Researcher: The surface this minibinder covers on UPF0248 protein PH1212.1 runs from a helix across neighbouring strands and their loops, mixing aromatic side chains with charged ones. The binder has 71 residues.

Target: MRKGTVKEVLAKIKYDPRENENDYYLIIEHRGDYGNVKKIPVNLIELGHGYFFVGETQIPYHRILKVVRKDGRVIWESRKIRK

Starting design: QEFNKIFRTFQRNYLEAKRQGRLDRLPEYSRLSPAEIEAKSPDEADLAYLYLSYKAKGKLDKVIAIIEAAQ

Predicted complex (target, then binder):
């Protein structure tokens, strides 16, 4: 289920006091191949303009395939994987 | 003490806001939606997001004090 852009979803998770960022992780495209993905806990990222930070790395938002709760529920999904 | 890219991005944009006389306006970021933040310039959007992150983590005053002391 999708509720707005991924930036809006992540901003709610990171900054809404009713959310706990530790409950979520990202599924991120690896090398542009949908079969190769990486899982990044949301507590390890910070948001920026057009990208997010993971330590010393900046990753464009379009690389995010899914935002997932730790119980397995998908709360946001990229349009490119729903085709 | 280690300063990563996140701190350096905040520091740069904080100091630019200071040079522009905008520091008294930073608390307004707490009232902005993501769409409103994205309507700012790229550098101000980065500042707003990191301001909110540091504020949410209770680190904002400490980070600002470090930046001001380093001037």
């Amino acid at each position: 289920m999708r509720k707005g852009t991924v930036k809006e979803v992540l901003a709610k998770i990171k900054y809404d006091p009713r959310e706990n960022e530790n409950d979520y992780y990202l599924i991120i495209e690896h090398r542009g191949d949908y079969g190769n993905v990486k899982k990044i806990p949301v507590n390890l990222i910070e948001l920026g303009h057009g990208y997010f930070f993971v330590g010393e790395t900046q990753i464009p938002y379009h690389r995010i395939l899914k935002v997932v709760r730790k119980d397995g529920r998908v709360i946001w999904e990229s349009r490119k994987i729903r085709k | 003490q280690e300063f990563n890219k996140i701190f350096r991005t905040f520091q740069r944009n904080y100091l630019e806001a200071k040079r522009q006389g905008r520091l008294d306006r930073l608390p307004e970021y707490s009232r902005l939606s993501p769409a409103e933040i994205e309507a700012k310039s790229p550098d101000e959007a980065d500042l707003a997001y990191l301001y909110l992150s540091y504020k949410a983590k209770g680190k904002l005053d400490k980070v600002i004090a470090i930046i001001e002391a380093a001037q």

How do the two meet?

Modeller: Every verdict on binding here comes from a prediction, with structures and outcomes alike computed rather than measured. The binder's first helix lies over the target's strand residues Glu46, Phe53 and Gln58 and its loop residue Glu56. The third helix meets Lys7 and Ala11 in the target's helical region. The fourth spans the site, from target Tyr15 to the stretch between Glu46 and Tyr51.

Researcher: Edits always refer to the binder. What does Glu38Asn do in the third helix?

Modeller: This candidate scores below the starting design. Glu38 rests against target Lys7, forms a salt bridge with it and hydrogen bonds to target His49. Asparagine is shorter and neutral, so losing the charge pair is a plausible cause, although the variant cannot be placed reliably.

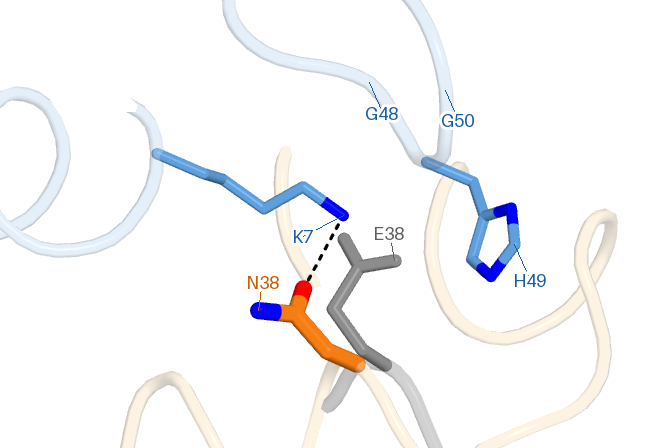
Glu38Asn beside target Lys7 and His49, with the old side chain gray, the new one orange and target residues blue. In every panel, a dashed line is a polar contact in that particular model; the discussion ignores those that don't recur across predictions.

Researcher: And Ile6Tyr, in the first helix?

Modeller: Predicted affinity decreases relative to the start. Ile6 sits against target Glu46 and Phe53. Where the tyrosine would go is uncertain, but its ring may be too large for the space between the helix and the target's strands.

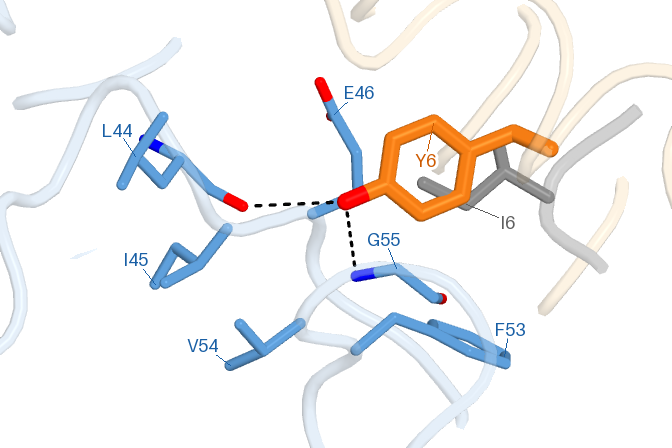
Ile6Tyr with target Glu46, Phe53 and their neighbours.

Researcher: What about Lys5Asn, next door?

Modeller: It is less likely to bind than the start, by the model. Lys5 lies along target Phe53, Glu56 and Gln58, with a backbone hydrogen bond to Glu56 and a hydrogen bond to Gln58. No dependable arrangement emerges for asparagine, which probably lacks the carbon chain needed to cover that patch.

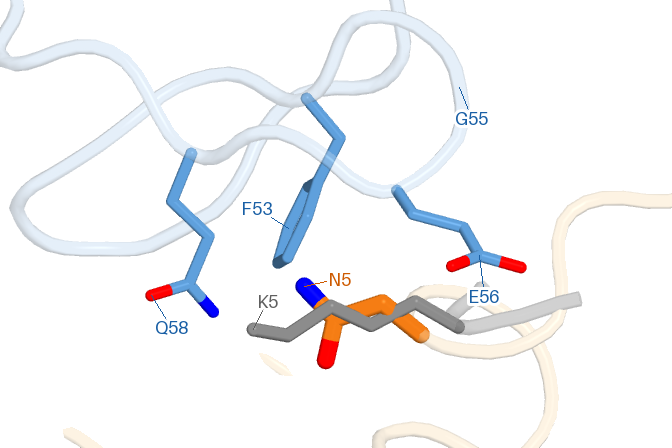
Lys5Asn near target Phe53, Glu56 and Gln58.

Researcher: How does Thr9Phe fare, a turn further along?

Modeller: It scores below the start. Thr9 touches target Phe53. Aromatic rings can pair favorably, but the prediction offers no trustworthy geometry for such a pair here. The added bulk may crowd a contact that threonine already makes.

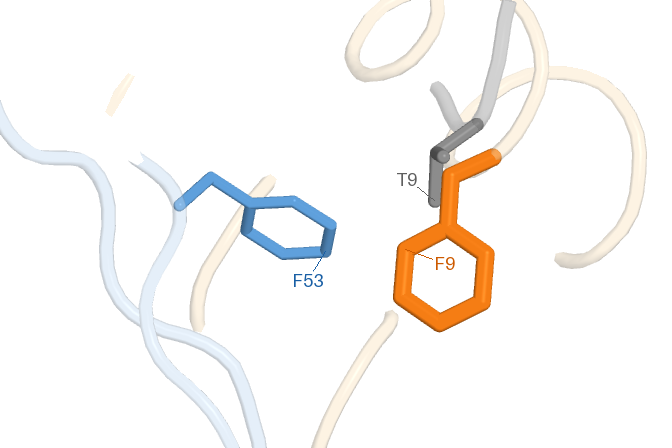
Thr9Phe and target Phe53.

Researcher: What happens with Lys5Leu?

Modeller: Predicted affinity increases greatly, and this becomes the best design so far. Leucine keeps the contacts with target Phe53, Glu56 and Gln58 and the backbone hydrogen bond to Glu56, while giving up the hydrogen bond to Gln58. A branched nonpolar side chain beside the aromatic ring appears to be worth more than that polar link. Lys5Leu is carried forward.

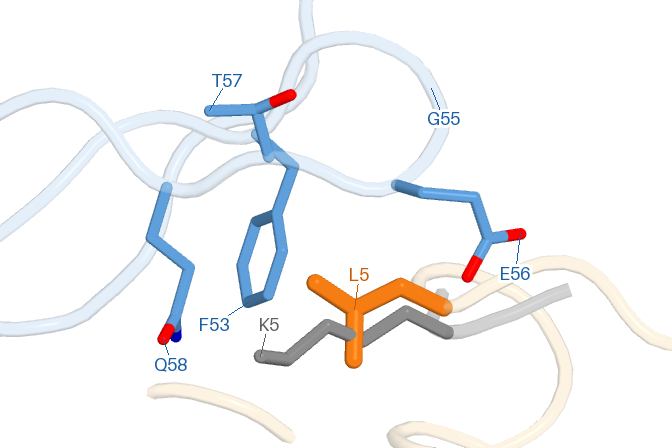
Lys5Leu among target Phe53, Glu56, Thr57 and Gln58.

Researcher: On that background, what does Tyr49Arg do in the fourth helix?

Modeller: The candidate scores far below the best design so far. Tyr49 lies against target Tyr15, Leu47 and Gly48 and has a backbone hydrogen bond to Tyr15, linking the helical and strand parts of the site. The arginine variant's placement is unresolved. A flexible, charged side chain is presumably a poor substitute for a broad ring on this fairly nonpolar patch.

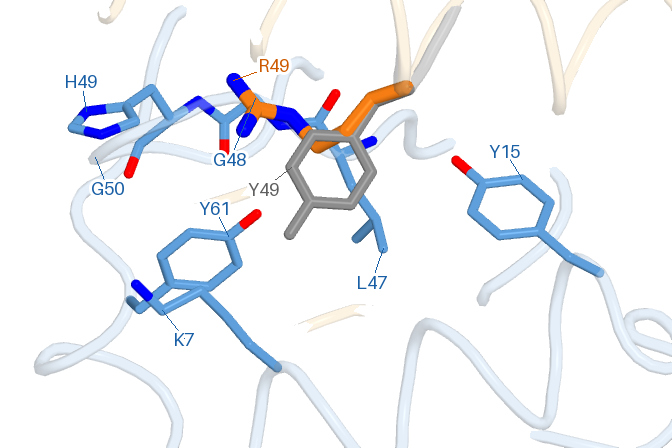
Tyr49Arg laid onto the earlier design's pose, with target Tyr15, Leu47 and Gly48.

Researcher: And Pro34Val, in the third helix?

Modeller: By the model, it is much more likely to bind, so the best design so far now carries Lys5Leu+Pro34Val. Pro34, which meets target Ala11 in the starting complex, touches target Glu8 in the Lys5Leu design. Valine also touches Glu8, so the contacts do not explain the gain. Restoring a backbone amide hydrogen or releasing proline's constraint might help the helix settle.

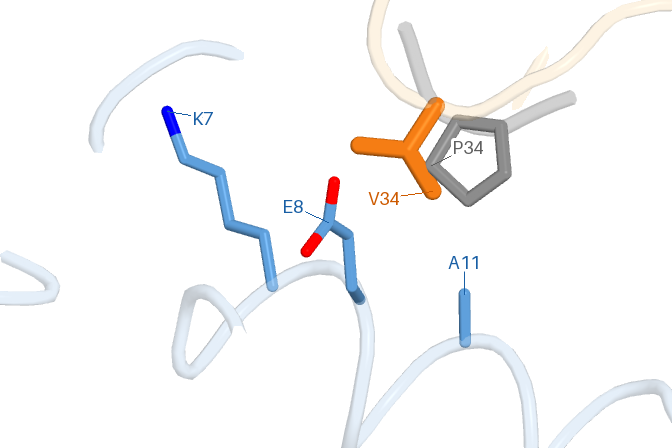
Pro34Val beside target Lys7, Glu8 and Ala11.

Researcher: What comes of Ala56Trp, in the fourth helix?

Modeller: Predicted affinity decreases from the best design so far. Ala56 only grazes target Lys14, whereas tryptophan hydrogen bonds to that residue's backbone and reaches target Pro17. However, binder Tyr49 no longer rests against target Tyr15. The new contacts at the edge may cost a more valuable one in the middle.

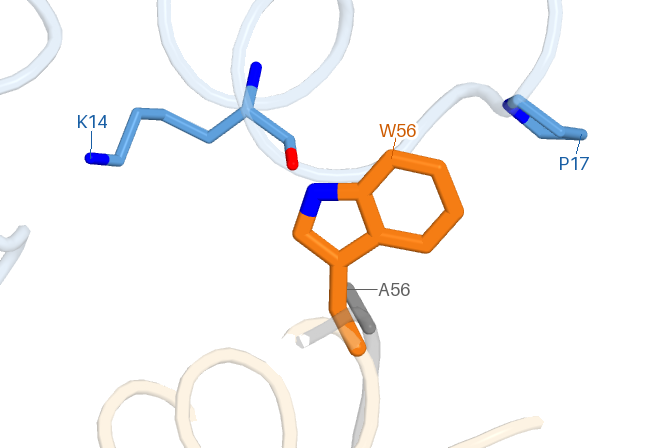
Ala56Trp with target Lys14 and Pro17.

Researcher: How about Leu50Phe, in the same helix?

Modeller: It scores far below the best design so far. Leu50 lies against target Glu46, while phenylalanine meets target Phe53 instead. Binder Thr9 loses its contact with Phe53, and binder Tyr49 trades packing against target Tyr15 for His49. The larger ring seems to disturb how both the first and fourth helices sit.

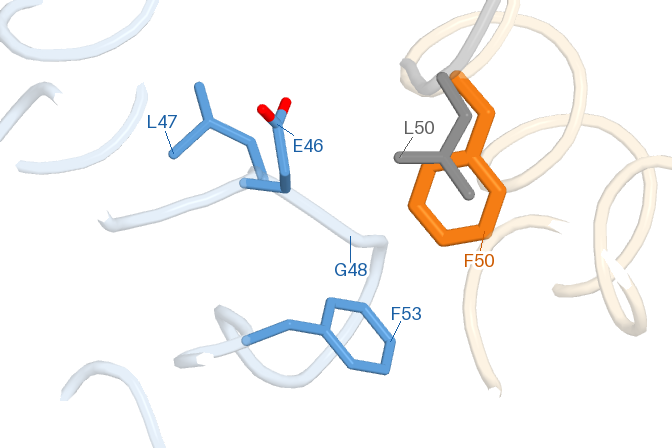
Leu50Phe near target Glu46, Leu47 and Phe53.

Researcher: What does the model make of Asp46Lys, a turn earlier?

Modeller: It finds this candidate far less likely to bind. Binder Asp46 hydrogen bonds to the backbone of target His49 and to target Tyr51, which it also lies against. Lysine's contacts cannot be assigned with confidence, but its longer, positive side chain cannot accept hydrogen bonds as a carboxylate does, which probably undoes this anchor.

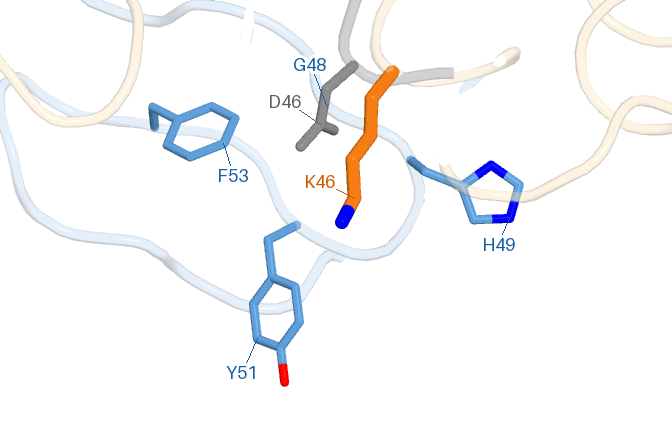
Asp46Lys beside target His49 and Tyr51.

Researcher: Back in the first helix, what about Leu5Arg?

Modeller: It scores below the best design so far, where Leu5 touches target Phe53, Glu56, Thr57 and Gln58. Arginine keeps all but Thr57, retains the backbone hydrogen bond, and adds hydrogen bonds to Gln58 and the backbone of Glu56. Since lysine and asparagine also trail leucine, nonpolar fit appears to matter more here than extra polar bonds, which must compete with water.

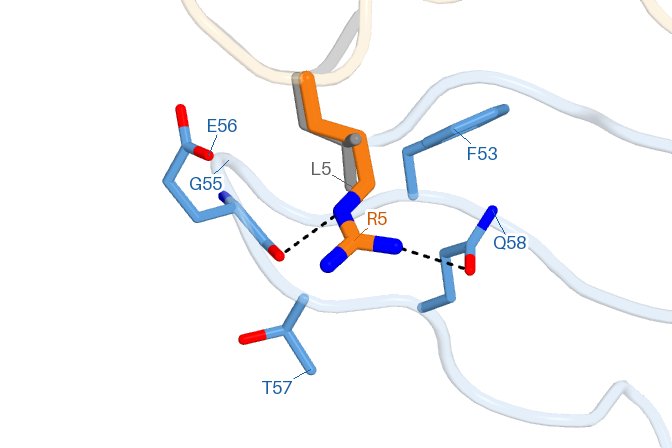
Leu5Arg among target Phe53, Glu56, Thr57 and Gln58.

Researcher: And Leu50Asn?

Modeller: Predicted affinity decreases sharply. Leucine's contact with target Glu46 gives way to a glancing touch on target Leu47. Binder Tyr49 gains target His49, and binder Thr9 again parts from target Phe53. With both a larger ring and a small polar group disfavored, the position seems to need leucine's shape as well as its nonpolar character.

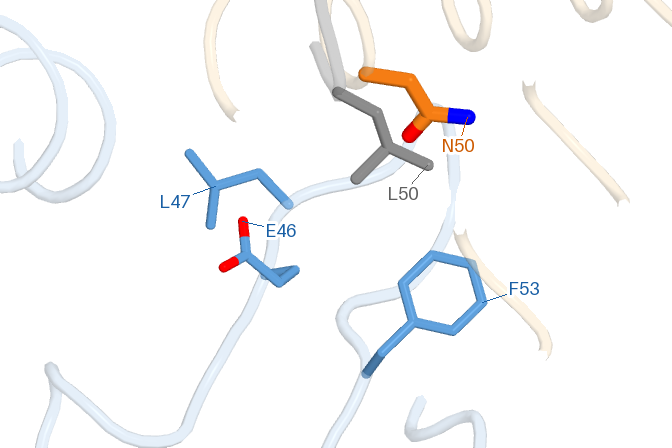
Leu50Asn with target Glu46, Leu47 and Phe53.

Researcher: How does Val34Asn compare?

Modeller: It is much less likely to bind than the best design so far, by the model. Valine sits against target Glu8, while asparagine only skims target Lys7, Glu8 and Ala11. Asparagine has a backbone amide hydrogen too, so simply removing proline is unlikely to explain valine's advantage. Its compact nonpolar side chain probably contributes.

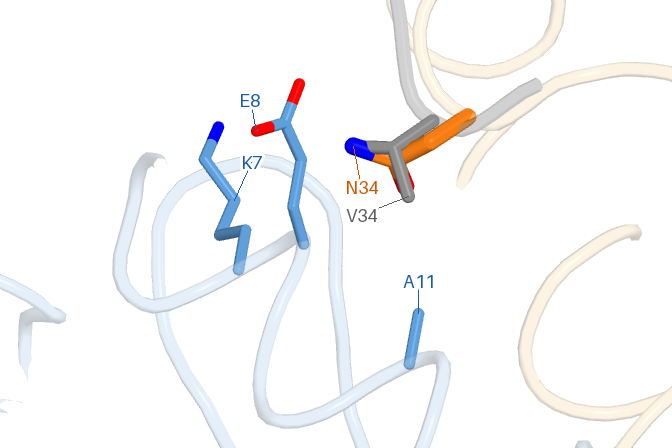
Val34Asn near target Lys7, Glu8 and Ala11.

Researcher: What is the result for Leu52Phe, in the fourth helix?

Modeller: A large decrease in predicted affinity. Both leucine and phenylalanine lie against target Tyr15, so the contacts leave the loss unexplained. The rigid ring may fit less comfortably beside that tyrosine.

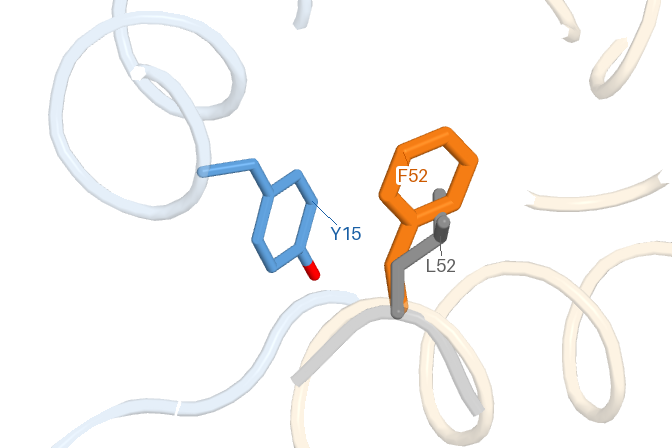
Leu52Phe and target Tyr15.

Researcher: And for Ile6Lys?

Modeller: That candidate scores far below the best design so far. Isoleucine contacts target Glu46 and Phe53, and although lysine could in principle pair with the glutamate, no reliable bound arrangement appears. A long, charged side chain may be hard to accommodate this close to the strands.

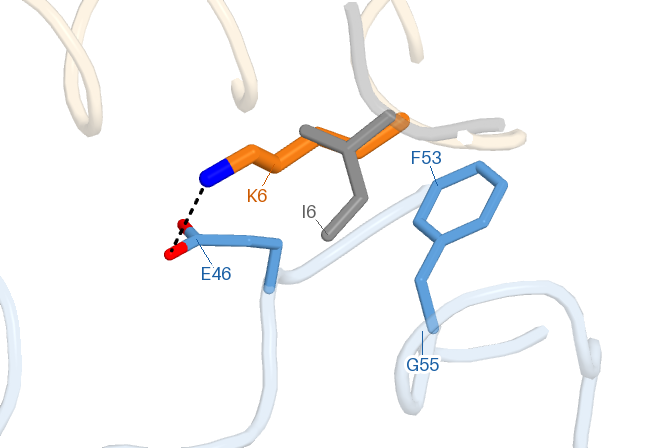
Ile6Lys beside target Glu46, Phe53 and Gly55.

Researcher: What does Glu38Val do?

Modeller: It makes binding far less likely, by the model. In the best design so far, Glu38 has its salt bridge to target Lys7 and a backbone hydrogen bond to target His49. Valine still touches Lys7 and adds target Glu8, but loses both polar interactions. Together with Glu38Asn, this suggests that the position needs glutamate's charge and reach.

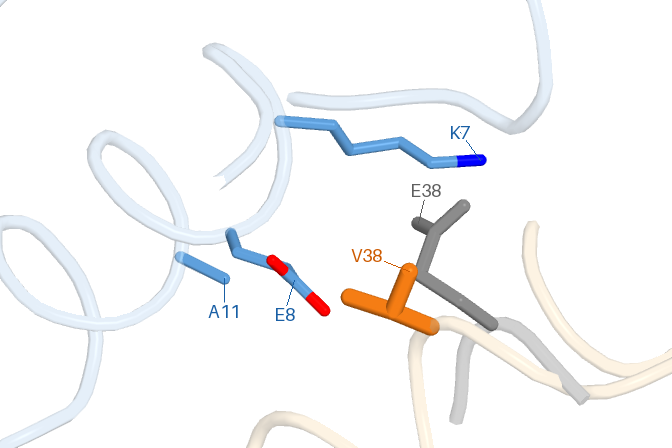
Glu38Val with target Lys7, Glu8 and Ala11, the old binder laid onto the new pose.

Researcher: How about Ile6Ala?

Modeller: It scores above the best design so far and takes its place. Alanine still contacts target Glu46 and Phe53, and binder Leu5 gains a hydrogen bond between its own backbone and that of target Gly55. The small side chain probably lets the helix settle nearer the loop, which would also fit the losses with tyrosine and lysine. Ile6Ala is kept alongside Lys5Leu and Pro34Val.

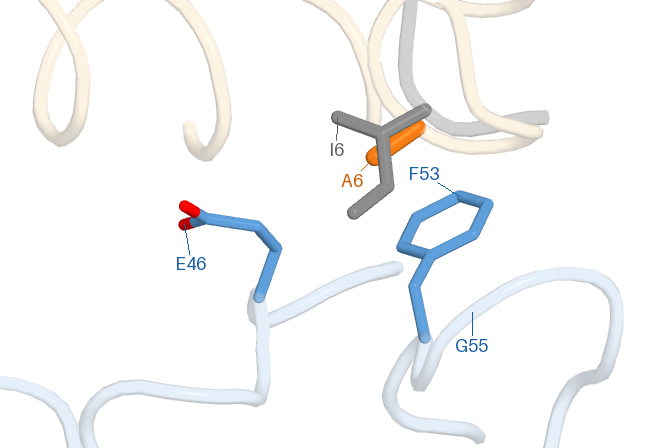
Ile6Ala near target Glu46, Phe53 and Gly55.

Researcher: What does Leu52Phe do on this background?

Modeller: Predicted affinity again decreases steeply. Phenylalanine touches target Tyr15 as leucine does, but the binder shifts on the target. Its Leu5 loses the backbone hydrogen bond to target Glu56, its Asp46 loses the hydrogen bond to target Tyr51, and its Tyr49 stops packing against Tyr15. Extra bulk here seems to unsettle distant parts of the interface.

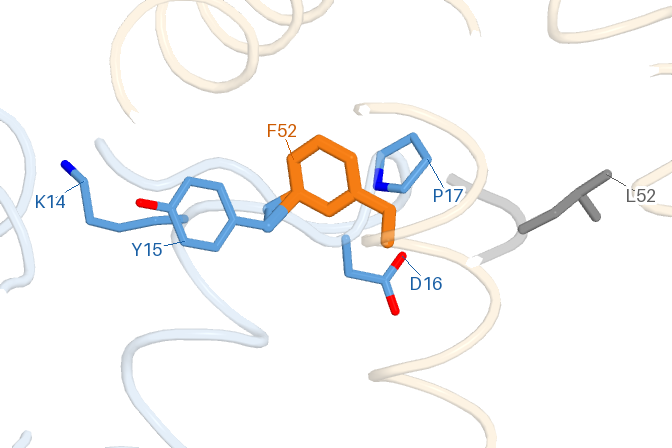
Leu52Phe with target Lys14, Tyr15, Asp16 and Pro17, the old binder laid onto the new pose.

Researcher: Which design ranks highest overall?

Modeller: Lys5Leu+Ile6Ala+Pro34Val, which scores far above the start and has a confidently predicted interface.

Its sequence is: QEFNLAFRTFQRNYLEAKRQGRLDRLPEYSRLSVAEIEAKSPDEADLAYLYLSYKAKGKLDKVIAIIEAAQ

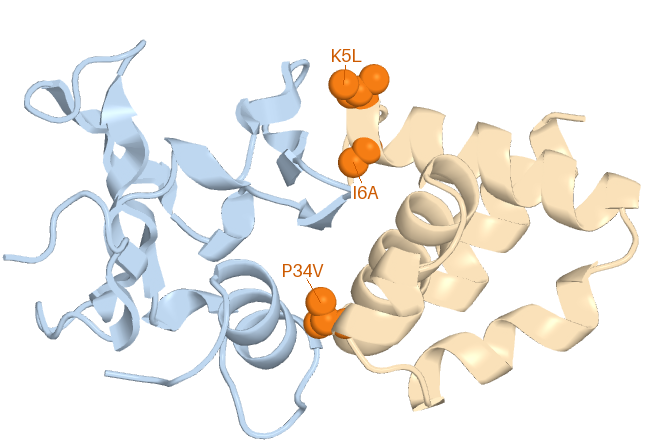
The whole final complex, with the target pale blue, the binder pale orange and the side chains from Lys5Leu+Ile6Ala+Pro34Val as orange spheres.

Researcher: So what does this target want from a binder?

Modeller: The predictions favor closely fitting, modestly sized side chains around target Phe53: leucine at binder position 5, alanine at 6, threonine at 9 and leucine at 50. Against the target's helix they favor a compact nonpolar valine at 34, with binder Tyr49 and Leu52 meeting target Tyr15.

They also favor keeping the acidic anchors, binder Glu38 for target Lys7 and binder Asp46 for target His49 and Tyr51. Binder Arg8 pairs with target Glu56, and binder Ser53 and Lys57 engage target Glu46, though no candidate tests their importance.

The changes to avoid, by these predictions, are aromatic bulk at binder positions 6, 9, 50, 52 and 56, polar replacements at 5, 34 and 50, positive charge at 6 or 49, and the loss of either acidic anchor. An added contact is unlikely to help if it disturbs the existing fit around target Phe53 and Tyr15.